A phenylalanine on a short helix, flanked by a tryptophan and several leucines, marked the binding site on this metal-sulfur cluster assembly factor from Bacteroidota. Nearby loops supplied acidic and hydroxyl side chains.

Target sequence: MEIAFNDPRYSDKAIVLTALHNVMDPELFVNIIDLGLVFNIEFKGERTIVITMTFSTRACPLSDSIKMGVRNVLSMAFPEYEVDIIVVWEPEWNFTMLTPEGRKLLGLDR

Starting minibinder, 68 residues: SPLSKEDQERLGLMFLKQDGYTPFYDKEVEDLSEKEMRVLREALKKAGGVMSRFIEEFTRLYEEEILQ

Predicted starting complex, target first:
């Protein structure tokens, strides 16, 4: 996921992106940014952050834990904001969505 | 660059373990039987890199070819 260089909220979105690196998949032990789960970061209205994301499978038993992690790290970075998480299933997650760092953290591309 | 076939196999097994419905929880790729490896590879081929589809295909093939 990339933030457009000329985005008027670039600095705020960069803070969100950095904070989301602290949200881990608790079984793979890779953060959700390097797993490629986050598709978009948007600031709506006066006090809402909208995270558009997916999960690696539809039956992911850890989805609630990951969503709680997102809410927790963003409430620390933006304490007066509400966080809205939109889960999408298109495009379906696939292994090409892993970042190079995500592949490395999983022990791939040795 | 695309993942190697060996890395796709390792990733597939990781996802089966994460899903929690596989008898392979304590296995590594090197521990799989010839039948199990064939099912793994076929499911990976059918899934085209989509892990939710891979789990679905693997589960179906495993029930048909190994549990039967």
């Amino acid at each position: 996921m990339e933030i457009a260089f000329n985005d008027p909220r670039y600095s705020d979105k960069a803070i969100v992106l950095t904070a989301l690196h602290n949200v881990m998949d608790p079984e793979l032990f890779v953060n959700i940014i390097d797993l490629g789960l986050v598709f978009n970061i948007e600031f709506k209205g006066e006090r809402t952050i909208v995270i558009t994301m997916t999960f690696s499978t539809r039956a992911c038993p850890l989805s609630d834990s990951i969503k709680m992690g997102v809410r927790n790290v963003l409430s620390m970075a933006f304490p007066e904001y509400e966080v809205d998480i939109i889960v999408v299933w298109e495009p379906e997650w696939n292994f090409t969505m892993l970042t190079p760092e995500g592949r490395k953290l999983l022990g791939l591309d040795r | 660059s695309p993942l190697s076939k060996e890395d796709q196999e390792r990733l597939g097994l990781m996802f089966l373990k994460q899903d929690g419905y596989t008898p392979f929880y304590d296995k590594e790729v090197e521990d799989l039987s010839e039948k199990e490896m064939r099912v793994l590879r076929e499911a990976l081929k059918k899934a085209g890199g989509v892990m939710s589809r891979f789990i679905e295909e693997f589960t179906r093939l495993y029930e048909e070819e190994i549990l039967q």

All structures and effects described here were predicted by computation, and none was tested at the bench. Each design was made from the best one so far, the incumbent, and compared with it.

## Design 1: position 14

Lysine in place of Met14 was expected to hurt badly. The methionine, on the binder's first helix, had only grazed target Leu28, Leu106 and Leu108, and the mutant could not be placed reliably. A charge among those leucines was probably costly.

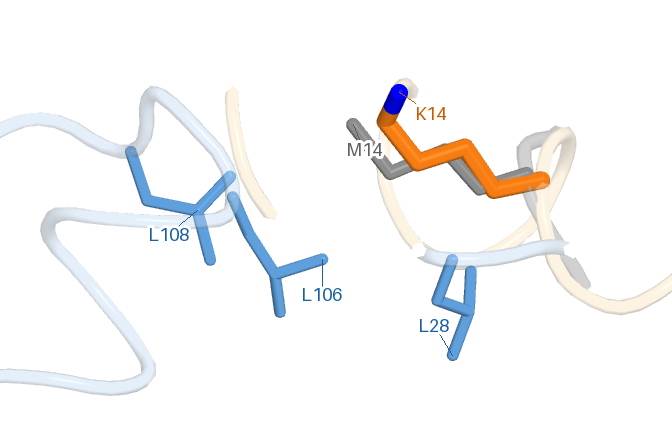
Lysine (orange) in place of Met14 (gray), with target Leu28, Leu106 and Leu108 (blue). These views use one predicted model apiece and draw its polar contacts as dashes; the discussion ignores those that don't recur across predictions.

## Design 2: position 1

Asparagine in place of Ser1 was expected to make little difference, and serine stayed. Both residues hydrogen-bonded to target Arg103 through their backbone, which may explain why the side chain mattered so little.

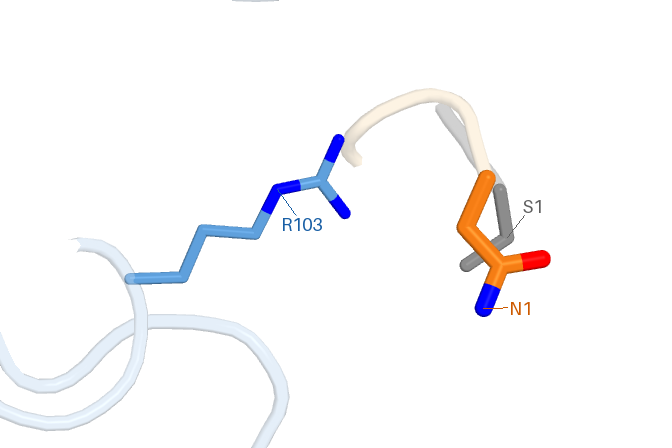
Asparagine in place of Ser1, beside target Arg103.

## Design 3: positions 3 and 51

Phenylalanine in place of Leu3, with tyrosine in place of Met51, was expected to hurt severely. Leu3 had nestled against target Phe95, Arg103 and Leu108, and Met51, on the third helix, against target Trp93. No trustworthy complex emerged. Either ring may have been too bulky for its site.

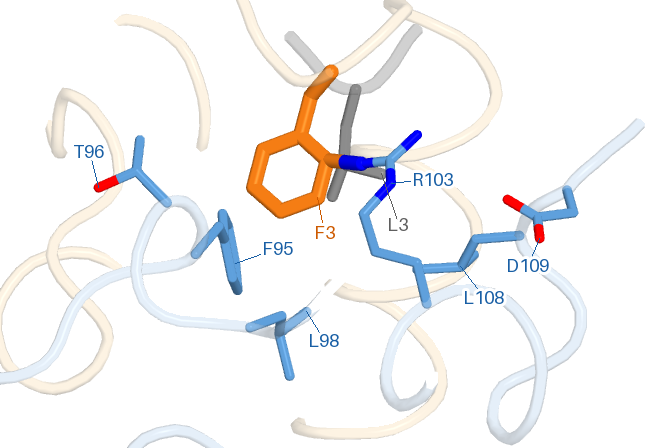
Phenylalanine in place of Leu3, near target Phe95, Arg103 and Leu108.

## Design 4: positions 11 and 53

Together, alanine in place of Leu11 and aspartate in place of Arg53 were expected to hurt greatly, and the binder's placement became uncertain. Leu11 had rested on target Phe95, while Arg53 had no lasting contact. Lost hydrophobic packing was a plausible cause, though the charge reversal could also have disturbed the binder.

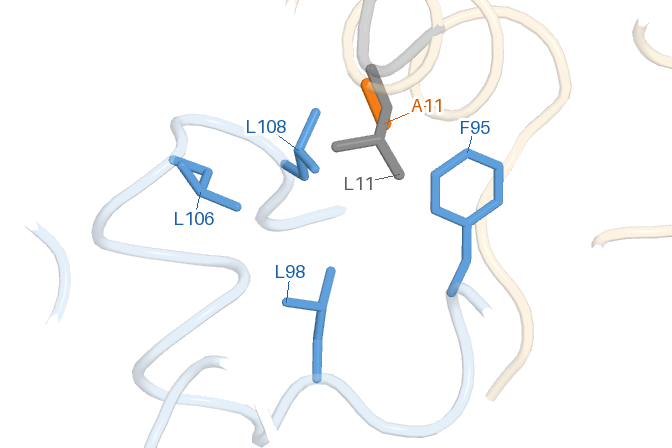
Alanine in place of Leu11, near target Phe95, Leu98, Leu106 and Leu108.

## Design 5: position 18

Leucine in place of Gln18 was expected to help, and this design became the incumbent. The glutamine, on the first helix, had hydrogen-bonded to target Asp25 and leaned on target Glu27 and Leu28. Leucine gave up the bond but kept the packing, suggesting that its nonpolar surface was worth more here than a neutral amide's hydrogen bond.

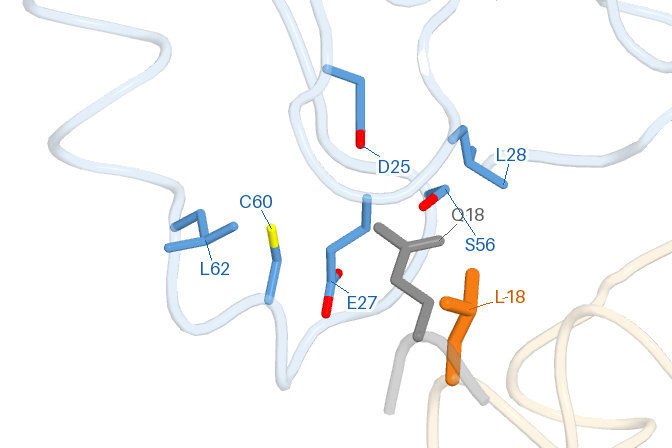
Leucine in place of Gln18, with target Asp25, Glu27 and Leu28.

## Design 6: positions 3 and 4

With isoleucine in place of Leu3 and tyrosine in place of Ser4, the expected harm was large, and no dependable binding arrangement remained. Ser4 had made no steady contact. Isoleucine branches closer to the backbone than leucine and may have fitted poorly against target Phe95, Arg103 and Leu108, but the two mutations were not separated.

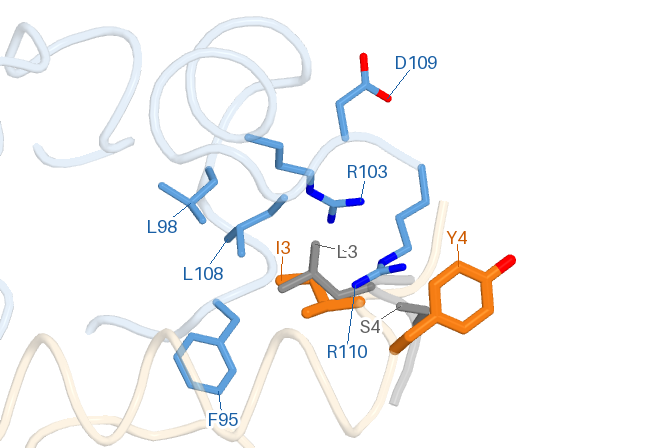
Isoleucine in place of Leu3 and tyrosine in place of Ser4, near target Phe95, Arg103 and Leu108.

## Design 7: positions 7 and 49

Methionine in place of Asp7, paired with tyrosine in place of Gly49, was expected to hurt badly. Asp7 had touched target Leu108 and hydrogen-bonded to the backbone of target Asp109. Gly49, in a loop, had bonded backbone to backbone with target Phe95. The mutant found no convincing fit, possibly because methionine could not replace aspartate's bond or the loop needed glycine's flexibility.

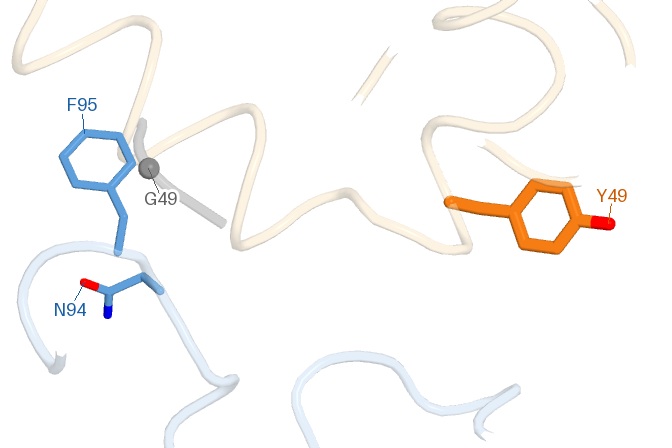
Tyrosine in place of Gly49, laid onto the earlier design's pose beside target Asn94 and Phe95.

## Design 8: position 14

Tyrosine in place of Met14 was expected to hurt greatly. In the incumbent, methionine lay against target Leu106. Tyrosine also reached target Leu28, while binder Ser52 lost a hydrogen bond to target Glu92. These modest shifts did not explain so large a setback.

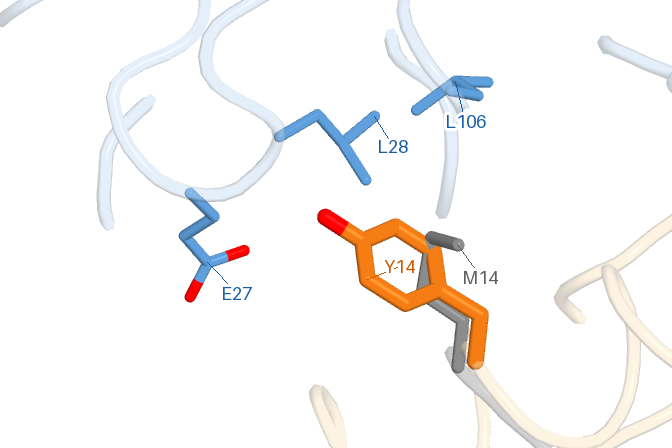
Tyrosine in place of Met14, with target Glu27, Leu28 and Leu106.

## Design 9: position 8

Putting tryptophan in place of Gln8 was expected to hurt severely. Glutamine had sat against target Phe95, and with tryptophan the complex could not be modelled reliably. Binder Leu3 and Leu11 already bordered that phenylalanine, perhaps leaving no room for an indole.

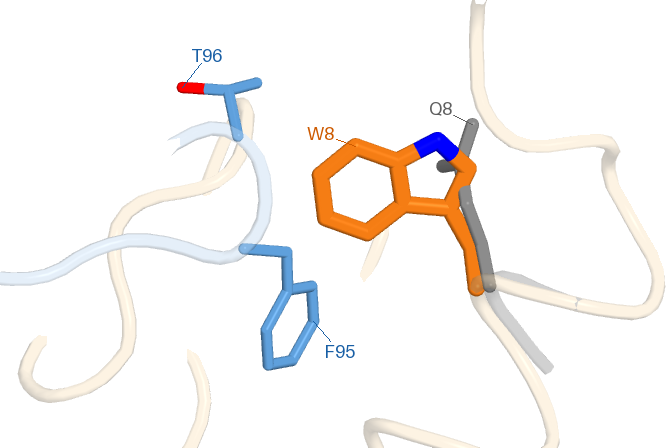
Tryptophan in place of Gln8, beside target Phe95 and Thr96.

## Design 10: position 52

Lysine in place of Ser52 was expected to hurt a great deal. The serine, early in the third helix, had hydrogen-bonded to target Glu92. Although lysine could in principle pair with that acid, the binder had no settled position, suggesting that a small side chain mattered more than a complementary charge.

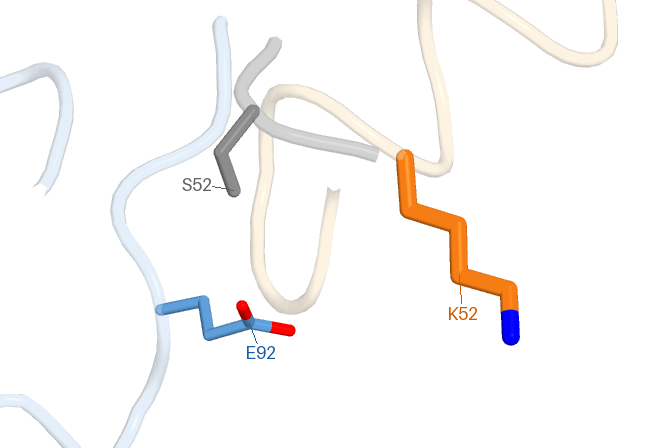
Lysine in place of Ser52, laid onto the earlier design's pose beside target Glu92.

## Design 11: position 7

For tyrosine in place of Asp7, the expected harm was large, and the docking became unreliable. Aspartate had sat near the like charge of target Asp109, yet removing that repulsion brought no benefit. Its hydrogen bond to that residue's backbone and its compact fit against target Leu108 probably counted for more.

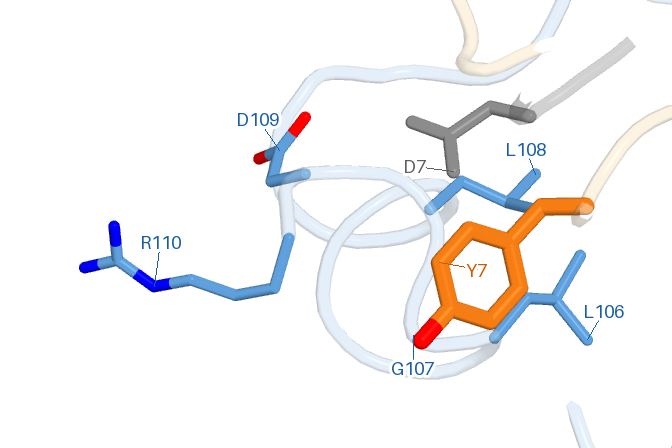
Tyrosine in place of Asp7, near target Leu108, Asp109 and Arg110.

## Design 12: positions 15 and 18

Glutamine in place of Phe15, with arginine in place of Leu18, was expected to hurt badly. Phe15 had spanned target Leu28, Ser56, Thr57 and Trp93, whereas glutamine only hydrogen-bonded to Ser56 and touched Thr57. Arginine formed salt bridges with target Asp25 and Glu27, while binder Asp7 lost its bond to the target backbone. Losing the aromatic ring may have outweighed the new charge pairs.

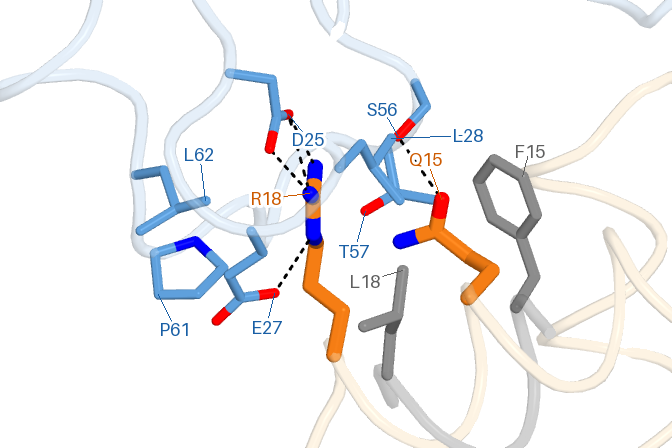
Arginine in place of Leu18 and glutamine in place of Phe15, with target Asp25, Glu27, Leu28, Ser56 and Thr57.

## Design 13: positions 18 and 50

Arginine in place of Leu18 and glutamine in place of Val50 were together expected to help, and both passed into the incumbent. Arginine kept leucine's packing against target Glu27 and Leu28, and also reached the target's Leu62, formed a salt bridge with its Asp25 and hydrogen-bonded to its Ser56 and Thr57. Glutamine lay against target Glu92, as valine had. The backbone of binder Gly48 gained a bond to target Asn94, and binder Ser52 switched from Glu92 to the backbone of target Arg58.

Arginine's hydrocarbon stem and charged tip seemed suited to this partly greasy, partly acidic patch, though neither mutation was tested alone. The result also pointed to the loss of Phe15 as the likelier trouble in design 12.

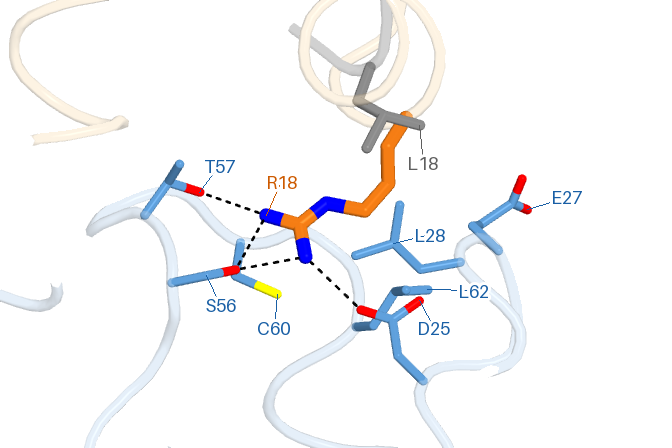
Arginine in place of Leu18, with target Asp25, Glu27, Leu28, Ser56, Thr57 and Leu62.

## Design 14: position 45

Glutamate in place of Lys45 was expected neither to help nor to hurt, so the incumbent stood. Neither side chain at this second-helix position held a contact with the target, which probably made the charge reversal tolerable.

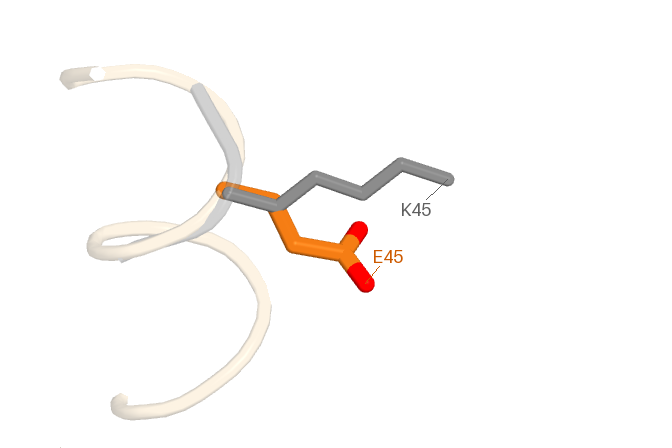
Glutamate in place of Lys45, with no target residue close enough to draw.

## Design 15: position 52

Asparagine in place of Ser52 was expected to hurt. It retained serine's bond to the backbone of target Arg58, and added packing against target Thr57 and a hydrogen bond to target Glu92. The richer contacts did not explain the decline, although lysine, also larger than serine, had fared poorly here too.

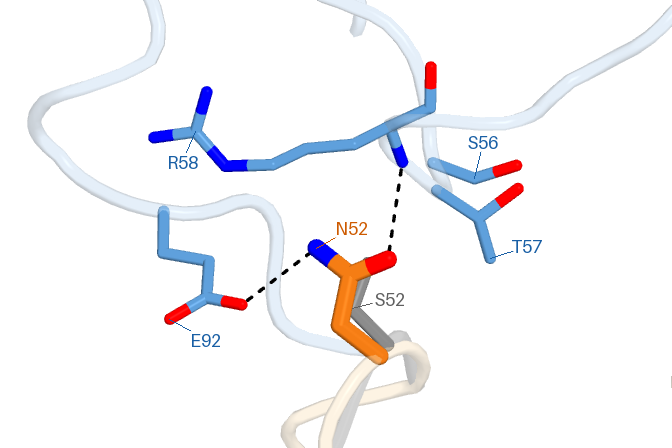
Asparagine in place of Ser52, with target Thr57, Arg58 and Glu92.

## Design 16: position 50

Asparagine in place of Gln50 was expected to help, and it was kept. Glutamine had merely rested against target Glu92, whereas asparagine hydrogen-bonded to it. Being one carbon shorter probably set the amide at a better distance from the carboxylate.

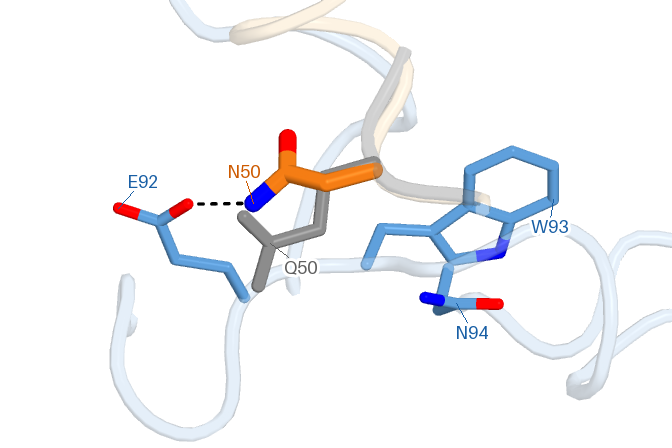
Asparagine in place of Gln50, with target Glu92, Trp93 and Asn94.

## The final design

Design 16 was the best overall, carrying arginine in place of the original Gln18 and asparagine in place of Val50. Relative to the start, these mutations were expected to help greatly, and the interface was predicted with confidence.

Final sequence: SPLSKEDQERLGLMFLKRDGYTPFYDKEVEDLSEKEMRVLREALKKAGGNMSRFIEEFTRLYEEEILQ

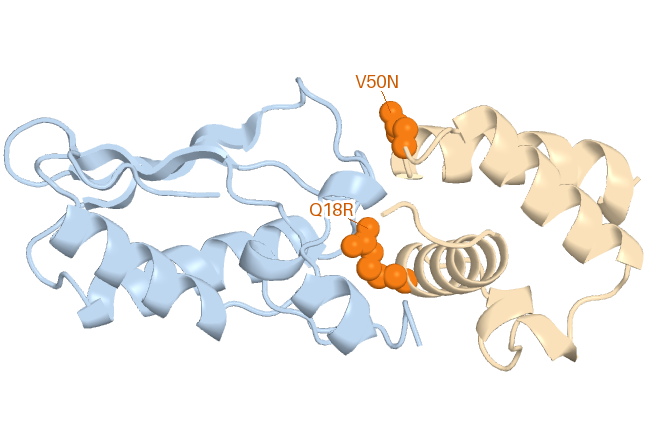
The final complex, with the target pale blue, the binder pale orange and its changed side chains, Arg18 and Asn50, as orange spheres.

## What the target wanted

The predictions favored a first helix that laid Phe15 across target Leu28 and Trp93, with Met14 against target Leu106 and binder Leu3, Gln8 and Leu11 gathered around target Phe95. At binder position 18 they favored a side chain able to pack, with arginine in the best design also engaging target Asp25, Ser56 and Thr57. Elsewhere they preferred compact hydrogen-bonding residues on the binder: Asn50 for target Glu92, and Asp7, Gly49 and Ser52 for the target's backbone. Binder Met51 supplied further packing against target Trp93.

They argued against large aromatic rings at binder positions 7, 8 and 14, lysine at 14, and larger replacements for Ser52. Changes at 3, 11, 15, 49 and 51 also looked risky, though these were seen only in paired mutations. Positions 1 and 45 tolerated the substitutions tried, and extra contacts alone did not ensure better predicted binding.